Shaping a nanobody against a DUF3108 domain-containing protein

How can a binder cover a largely oily surface while satisfying the polar groups scattered across it? That is the problem posed by this site on a DUF3108 domain-containing protein from Hyphomicrobiales, where aromatic rings, methionines and leucines mix with serines, histidines and charged side chains.

Target sequence: MKKLIALTLLAAGLAGPVSAEPMNGKELSGFMSSNGKSMRFSAGSVASFSGGKVTMKHQGSAALTGTYSVSSKGVVTMKLSDGSQHAFRVEKEKKSGSYPYELTYTKGPYRGRSFTFK

Starting nanobody: QVQLVESGGGSVQAGGSLRLSCAASGSTISTYDMAWFRQAPGKGREGVAVIVSGPYYADAVKGRFTISQDNAKNTLYLQMNSLKPEDTAMYYCAAAPKDYPFFGPFRPSSYAYWGQGTQVTVSS

Modelled complex:
Amino acid sequence: MKKLIALTLLAAGLAGPVSAEPMNGKELSGFMSSNGKSMRFSAGSVASFSGGKVTMKHQGSAALTGTYSVSSKGVVTMKLSDGSQHAFRVEKEKKSGSYPYELTYTKGPYRGRSFTFK
Amino acid sequence: QVQLVESGGGSVQAGGSLRLSCAASGSTISTYDMAWFRQAPGKGREGVAVIVSGPYYADAVKGRFTISQDNAKNTLYLQMNSLKPEDTAMYYCAAAPKDYPFFGPFRPSSYAYWGQGTQVTVSS
């Protein structure tokens, strides 16, 4: 409560989270082994993560494939078959809803963009 | 819908430079993720450079090519320096709406709108 108000007042000086924290490495590793097999994004895309392999597809399109790993700092890194490289973190939203997880890119061409999924 | 028209292609000796332009009409390019692709004879289209959250380059062109856009002129650019014969290709401008799903910035199917292309030929 008090920290949310302070974070709001310090937004220009401290760009910290306001409501949820990204998963740490242990949390993210567990999440990827259970929930990562079928991430369904609100934009209609699906990503599957299993055994160091990722498959991403959007309705009717051919799949984009790649490899991934999970760091001890709670970051997924990916190398995709189109030659691009990406990194992201995941957090669970505090409010319940149809898409309770949020993926935020931290490296690569989409750095800073977020997508919600279930 | 946005229409895209490339220009600035031509023939140049290896080591030379060219600047490609992609003039957009019908919509403002600031509402799109913009890219340059190229296609050499007998090969598929491959990504060269994109502007999404910022510039991002294929490994083959890093340090030699610079992508930029001028929103006031509604134009995307590709500055190509230190050109090699391997850079010979038809170069295409491409655009995707920013709310379009992004599963590979160097994948042609990620982009909804395309120009007709401009030829770049680099002789040794």
């Amino acid at each position: 409560m008090k920290k949310l108000i302070a974070l709001t007042l310090l937004a220009a000086g401290l760009a910290g989270p306001v409501s949820a924290e990204p998963m740490n490495g242990k949390e993210l590793s567990g999440f990827m082994s259970s929930n990562g097999k079928s991430m369904r994004f609100s934009a209609g895309s699906v990503a599957s993560f299993s055994g160091g392999k990722v498959t991403m597809k959007h309705q009717g399109s051919a799949a984009l494939t790649g490899t991934y790993s999970v760091s001890s700092k709670g970051v997924v890194t990916m190398k995709l078959s189109d030659g691009s490289q990406h990194a992201f973190r995941v957090e669970k939203e505090k409010k319940s809803g149809s898409y309770p997880y949020e993926l935020t890119y931290t490296k690569g061409p989409y750095r800073g963009r977020s997508f919600t999924f279930k | 819908q946005v229409q895209l028209v490339e220009s600035g292609g031509g023939s140049v000796q290896a080591g030379g430079s060219l600047r490609l332009s992609c003039a957009a009409s019908g919509s403002t390019i600031s509402t799109y993720d913009m890219a340059w692709f190229r296609q050499a004879p007998g090969k598929g289209r491959e990504g060269v450079a994109v502007i999404v959250s910022g510039p991002y380059y294929a490994d083959a062109v890093k340090g030699r090519f610079t992508i930029s856009q001028d929103n006031a002129k509604n134009t995307l650019y590709l500055q190509m320096n230190s050109l090699k014969p391997e850079d010979t290709a038809m170069y295409y401008c491409a655009a995707a709406p920013k709310d379009y799903p992004f599963f590979g910035p160097f994948r042609p199917s990620s982009y909804a709108y395309w120009g007709q292309g401009t030829q770049v030929t680099v002789s040794s």

All structures and binding outcomes here come from computer prediction, and none is measured. Residues are numbered sequentially along each chain, without an antibody numbering scheme.

At the start, binder D33 in the CDR1 loop forms a salt bridge with target R113. CDR2 lies against the target loop containing P109 and Y110, while CDR3 reaches target M56, H58 and D82, among others. Every swap is in the binder, and each trial is built on, and compared with, the best design so far.

1. After V52->L + G104->K, does the nanobody bind more or less avidly? Result: Less avidly, the prediction suggests. V52 in CDR2 rests against target P109, Y110 and R113, while G104 in CDR3 grazes target L64, D82 and Y110. The variant cannot be placed reliably, so its contacts are unknown. Either larger side chain might crowd the interface. The starting design stays.

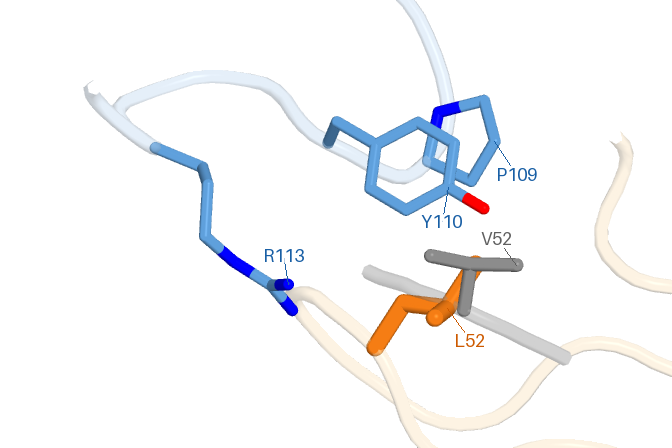
V52->L beside target P109, Y110 and R113, with the old side chain gray, the new one orange and target residues blue. Each close-up shows one of several predicted models, with close polar atoms joined by dashes; the text goes by what most predictions agree on, which may be fewer bonds.

2. Does G104->D + P105->L + F106->L strengthen binding? Result: No, predicted binding gets weaker. In CDR3, P105 nestles among target S84, H86, P109 and Y110, and the F106 backbone hydrogen-bonds to target D82. No dependable arrangement emerges for the variant. An aspartate at 104 could repel target D82, and removing proline could loosen the loop, but neither idea is tested alone. The swaps are dropped.

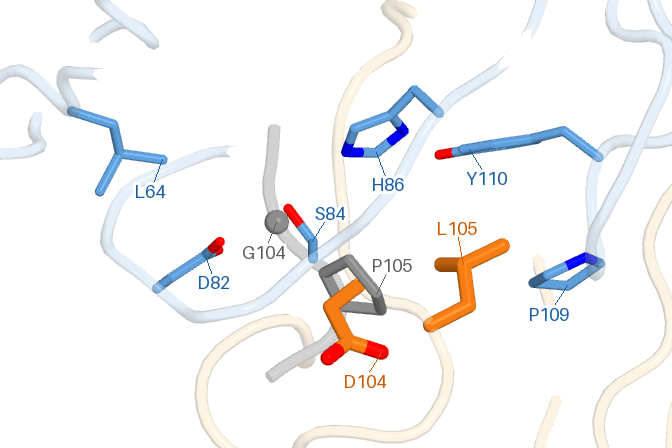
P105->L and G104->D with target L64, D82, S84, H86, P109 and Y110.

3. Could V52->I weaken the interaction? Result: Unlikely; it is predicted to strengthen it. Isoleucine keeps valine's contact with target P109 and Y110 but gives up target R113, and binder F102 comes off target Y110. These losses do not explain the gain, though a slightly larger side chain that keeps valine's branching near the backbone may fit this loop better. I52 is carried forward.

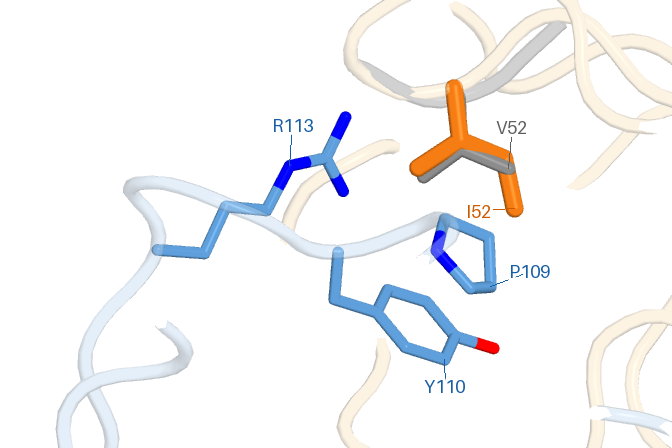
V52->I next to target P109, Y110 and R113.

4. With P55->A + Y100->R + F103->P, is binding more or less avid? Result: Much less avid, by prediction. Binder position 55 makes no lasting contact either way. R100 settles against target H58 and P103 against target Y110, where the old residues made only glancing contacts. However, binder Y56 loses its hold on target S84 and Q85, and binder K98 loses a backbone hydrogen bond to target R113. Those losses may outweigh the gains, and the set is discarded.

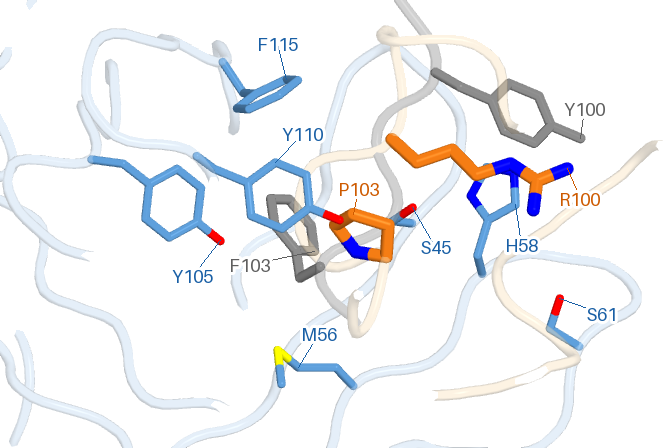
F103->P and Y100->R among target M56, H58, Y105, Y110 and F115.

5. Does Y56->G strengthen binding to the target? Result: No, computed binding weakens. In CDR2, Y56 lies against target S84 and P109 and hydrogen-bonds to the backbone of target Q85. Glycine has no side chain to do either job, and a new backbone hydrogen bond from binder F103 to target H86 apparently fails to compensate. Y56 stays.

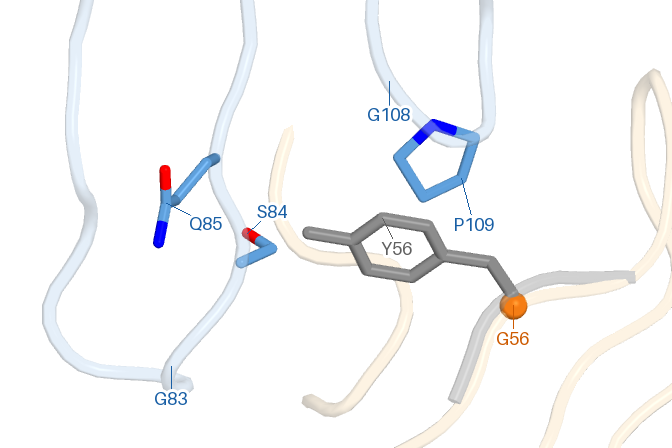
Y56->G near target S84, Q85, G108 and P109.

6. Could P101->F + F103->Y weaken the interaction? Result: Unlikely; the modelled interaction is stronger. F101 trades proline's contacts with target A43 and F115 for target H58. Where F103 only brushed the surface, Y103 presses on target M56 and L64, hydrogen-bonds to the target H58 backbone, and bonds through its own backbone to target Y110. Binder D99 also gains a salt bridge with target R113. The added packing and polar pairing plausibly help, and both swaps are kept.

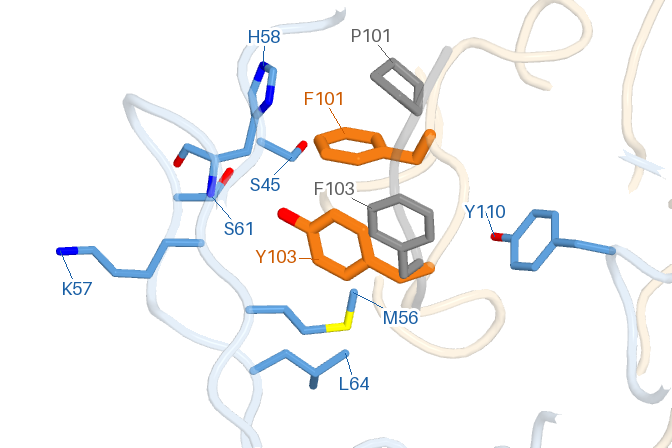
F103->Y and P101->F with target M56, H58, L64 and Y110.

7. After Y100->R + G104->S, does the nanobody bind more or less avidly? Result: Far less avidly, according to the prediction. Y100 has no stable partner, and R100 merely skims target F115. S104 meets target S84, where glycine made only faint contacts nearby. Meanwhile, binder F101 leaves target H58 for F41 and S45, and the salt bridge from binder D99 to target R113 disappears. That rearrangement may be the cost. Neither swap is retained.

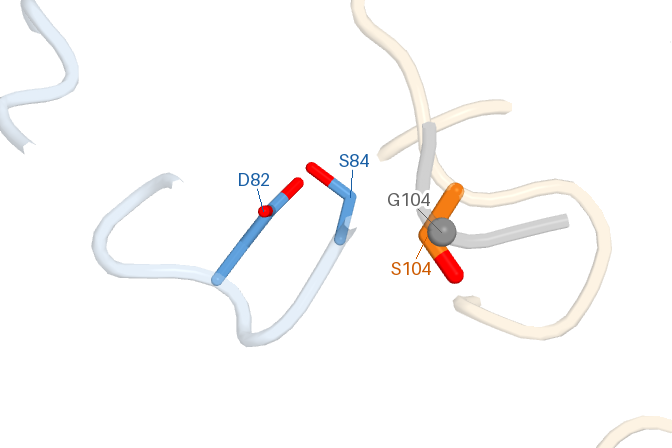
G104->S by target D82 and S84, with the old binder laid onto the new pose.

8. Does F101->P + Y103->P strengthen binding? Result: Yes, it is predicted to. The nanobody shifts, and the restored P101 touches target F41, S45 and F115 as well as H58, to which its backbone hydrogen-bonds. P103 gives up tyrosine's contacts to lie against target Y110 and F115, while binder F102 takes over target M56. Binder S53 loses contacts with target P109 and R111. Prolines restrict the backbone, so the pair may hold F102 toward the hydrophobic strands. Both go forward.

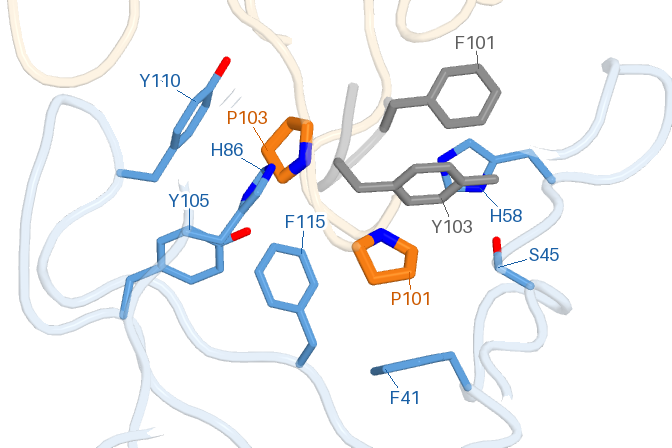
Y103->P and F101->P amid target F41, S45, H58, Y110 and F115.

9. Could Y100->R + R107->K weaken the interaction? Result: Yes, a large weakening is expected. Y100 leans on target H58, which R100 hardly reaches. R107 in CDR3 touches target L64, forms a salt bridge with target D82 and hydrogen-bonds to target S84, whereas K107 keeps the charge but only fleeting contact. The nanobody moves, and its F102 withdraws from target M78, F88 and L103, probably a costly loss of hydrophobic burial. The pair is set aside.

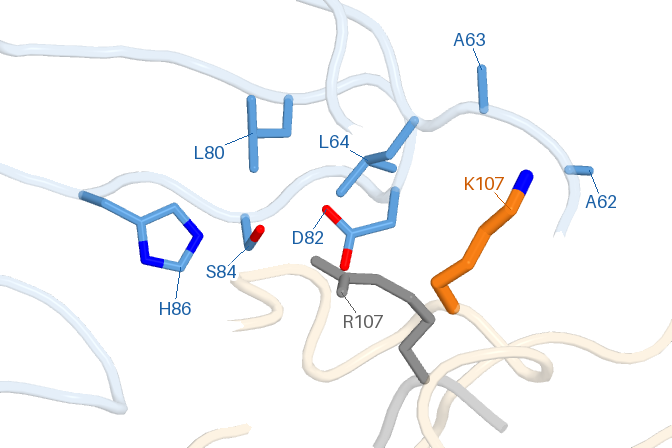
R107->K alongside target A62, A63, L64, D82 and S84.

10. After Y100->R + G104->S + R107->K, is binding more or less avid? Result: More avid, the model suggests. R100 keeps tyrosine's contact with target H58 and adds a hydrogen bond. K107 lacks arginine's salt bridge but lies along target D82, G83 and S84, hydrogen-bonding to the D82 backbone. Binder F102 adds target A47, and binder S109 bonds to target D82. Only S104 separates this variant from trial 9, so it makes the difference here, despite scarcely touching target S84 and Y110. It may shape the loop in a way that depends on its neighbours, since it accompanies a large loss in trial 7. All three swaps are kept.

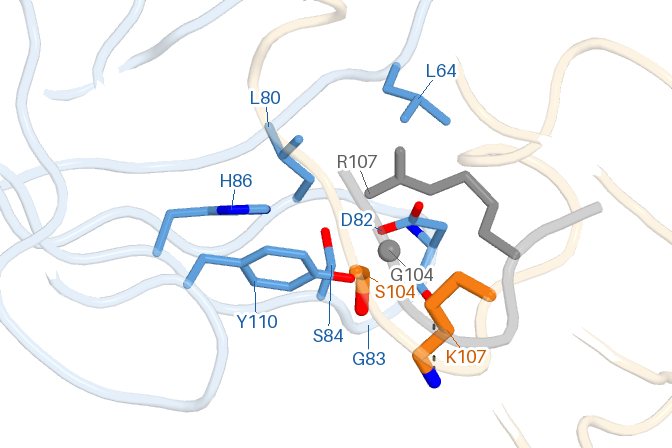
R107->K and G104->S with target D82, G83, S84 and Y110.

11. Does Y56->R + R100->G + F102->V strengthen binding? Result: No, predicted binding becomes far weaker. The swaps remove the Y56 ring from target P109, the R100 side chain from target H58, and the F102 ring from a pocket of target F41, A47, M56, M78, F88 and L103. Valine is probably too small for that pocket, but the new complex is too uncertain to read, and no single swap can be blamed. None is kept.

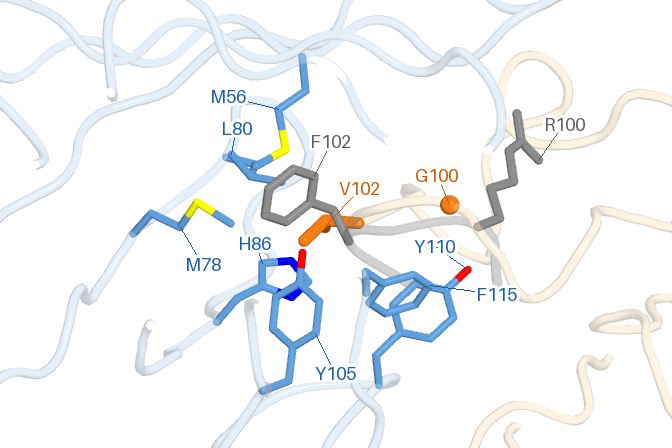
F102->V and R100->G near target M56, M78, Y105, Y110 and F115.

12. Could Y56->S + D99->G weaken the interaction? Result: Yes, it is computed to weaken it greatly. S56 loses tyrosine's contact with target P109, while G99, like D99, only grazes target A43 and F115. Binder F102 also loses target A47, and binder K107 stops resting on target D82 and G83. Losing the tyrosine echoes trial 5, though glycine may also make CDR3 too flexible. The best design so far stands.

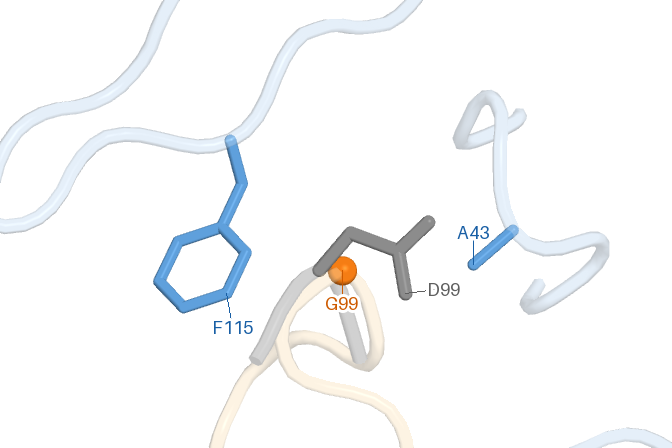
D99->G beside target A43 and F115.

13. After F102->N, does the nanobody bind more or less avidly? Result: Far less avidly, by prediction. Phenylalanine occupies the target's hydrophobic pocket, and with asparagine no trustworthy placement is found. A small polar amide would presumably leave space unfilled and shed water without finding good hydrogen-bond partners. This lone swap ties the loss to position 102, and F102 stays.

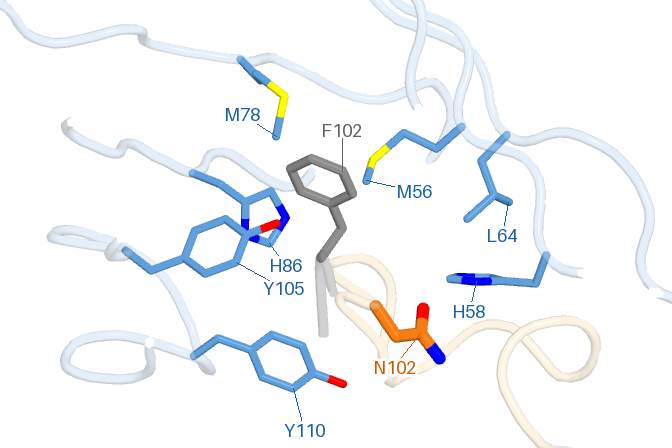
F102->N among target M56, H58, L64, M78, Y105 and Y110.

14. Does F102->I strengthen binding to the target? Result: No, modelled binding is much weaker. I102 touches target M56 and K57 and makes a backbone hydrogen bond to target Y110, but misses the rest of the pocket. The nanobody repositions, with its P101 coming off target H58 and its P103 off target F115. Being hydrophobic seems insufficient without the ring's reach and flat shape. F102 is retained.

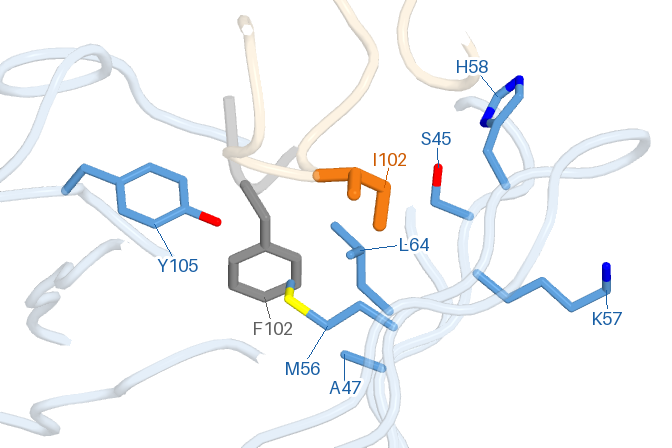
F102->I with target A47, M56, K57 and H58.

15. Could D99->F + R100->Y + P105->L weaken the interaction? Result: Yes, the predicted weakening is large. F99 makes firmer contact with target A43 than aspartate does, Y100 stays on target H58 without arginine's hydrogen bond, and L105 meets target P109 instead of Y110. The binder shifts, drawing its F102 away from target M78, F88 and L103. Extra hydrophobic bulk nearby apparently cannot repay that loss, and the swaps are dropped.

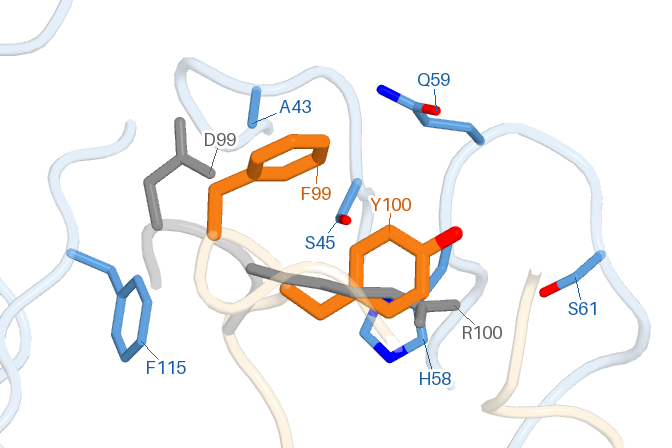
R100->Y and D99->F next to target A43, S45, H58 and F115.

The best design overall comes from trial 10 and is predicted to bind far better than the start, with a confidently modelled interface. Its net swaps are V52->I + Y100->R + F103->P + G104->S + R107->K.

Final nanobody: QVQLVESGGGSVQAGGSLRLSCAASGSTISTYDMAWFRQAPGKGREGVAVIISGPYYADAVKGRFTISQDNAKNTLYLQMNSLKPEDTAMYYCAAAPKDRPFPSPFKPSSYAYWGQGTQVTVSS

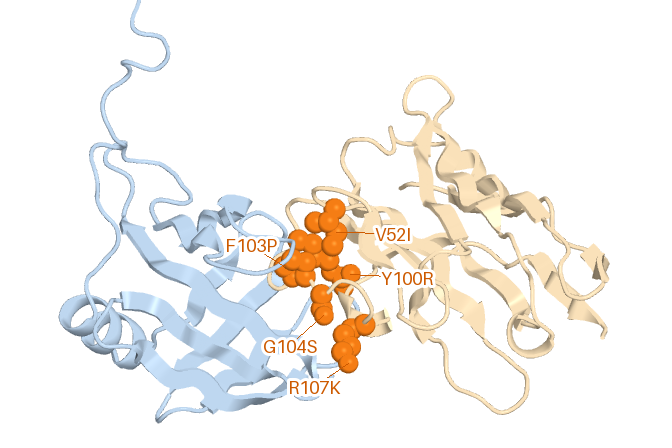
The whole final complex, with the target pale blue, the binder pale orange and side chains that differ from the start as orange spheres.

What does this target want from a binder? The predictions favor, above all, a phenylalanine at binder position 102, seated among target F41, A47, M56, M78, F88 and L103. Prolines at binder 101 and 103 flank it and cover neighbouring aromatic residues, while binder P105 rests on target Y110. In CDR2, they favor isoleucine at 52 and tyrosine at 56, both against target P109.

Around that core, the favored design pairs polar groups: binder D33 with target R113, binder R100 with target H58, and binder K107 and S109 with target D82. The binder's R100 and K107 are favored as a package with a small serine at 104.

The predictions argue against a polar or aliphatic replacement for binder F102, against stripping the ring from binder Y56, and against CDR3 changes that pull F102 from its pocket. Charged residues at binder 104 and leucine at 105 also look unfavorable, though they appear only alongside other swaps.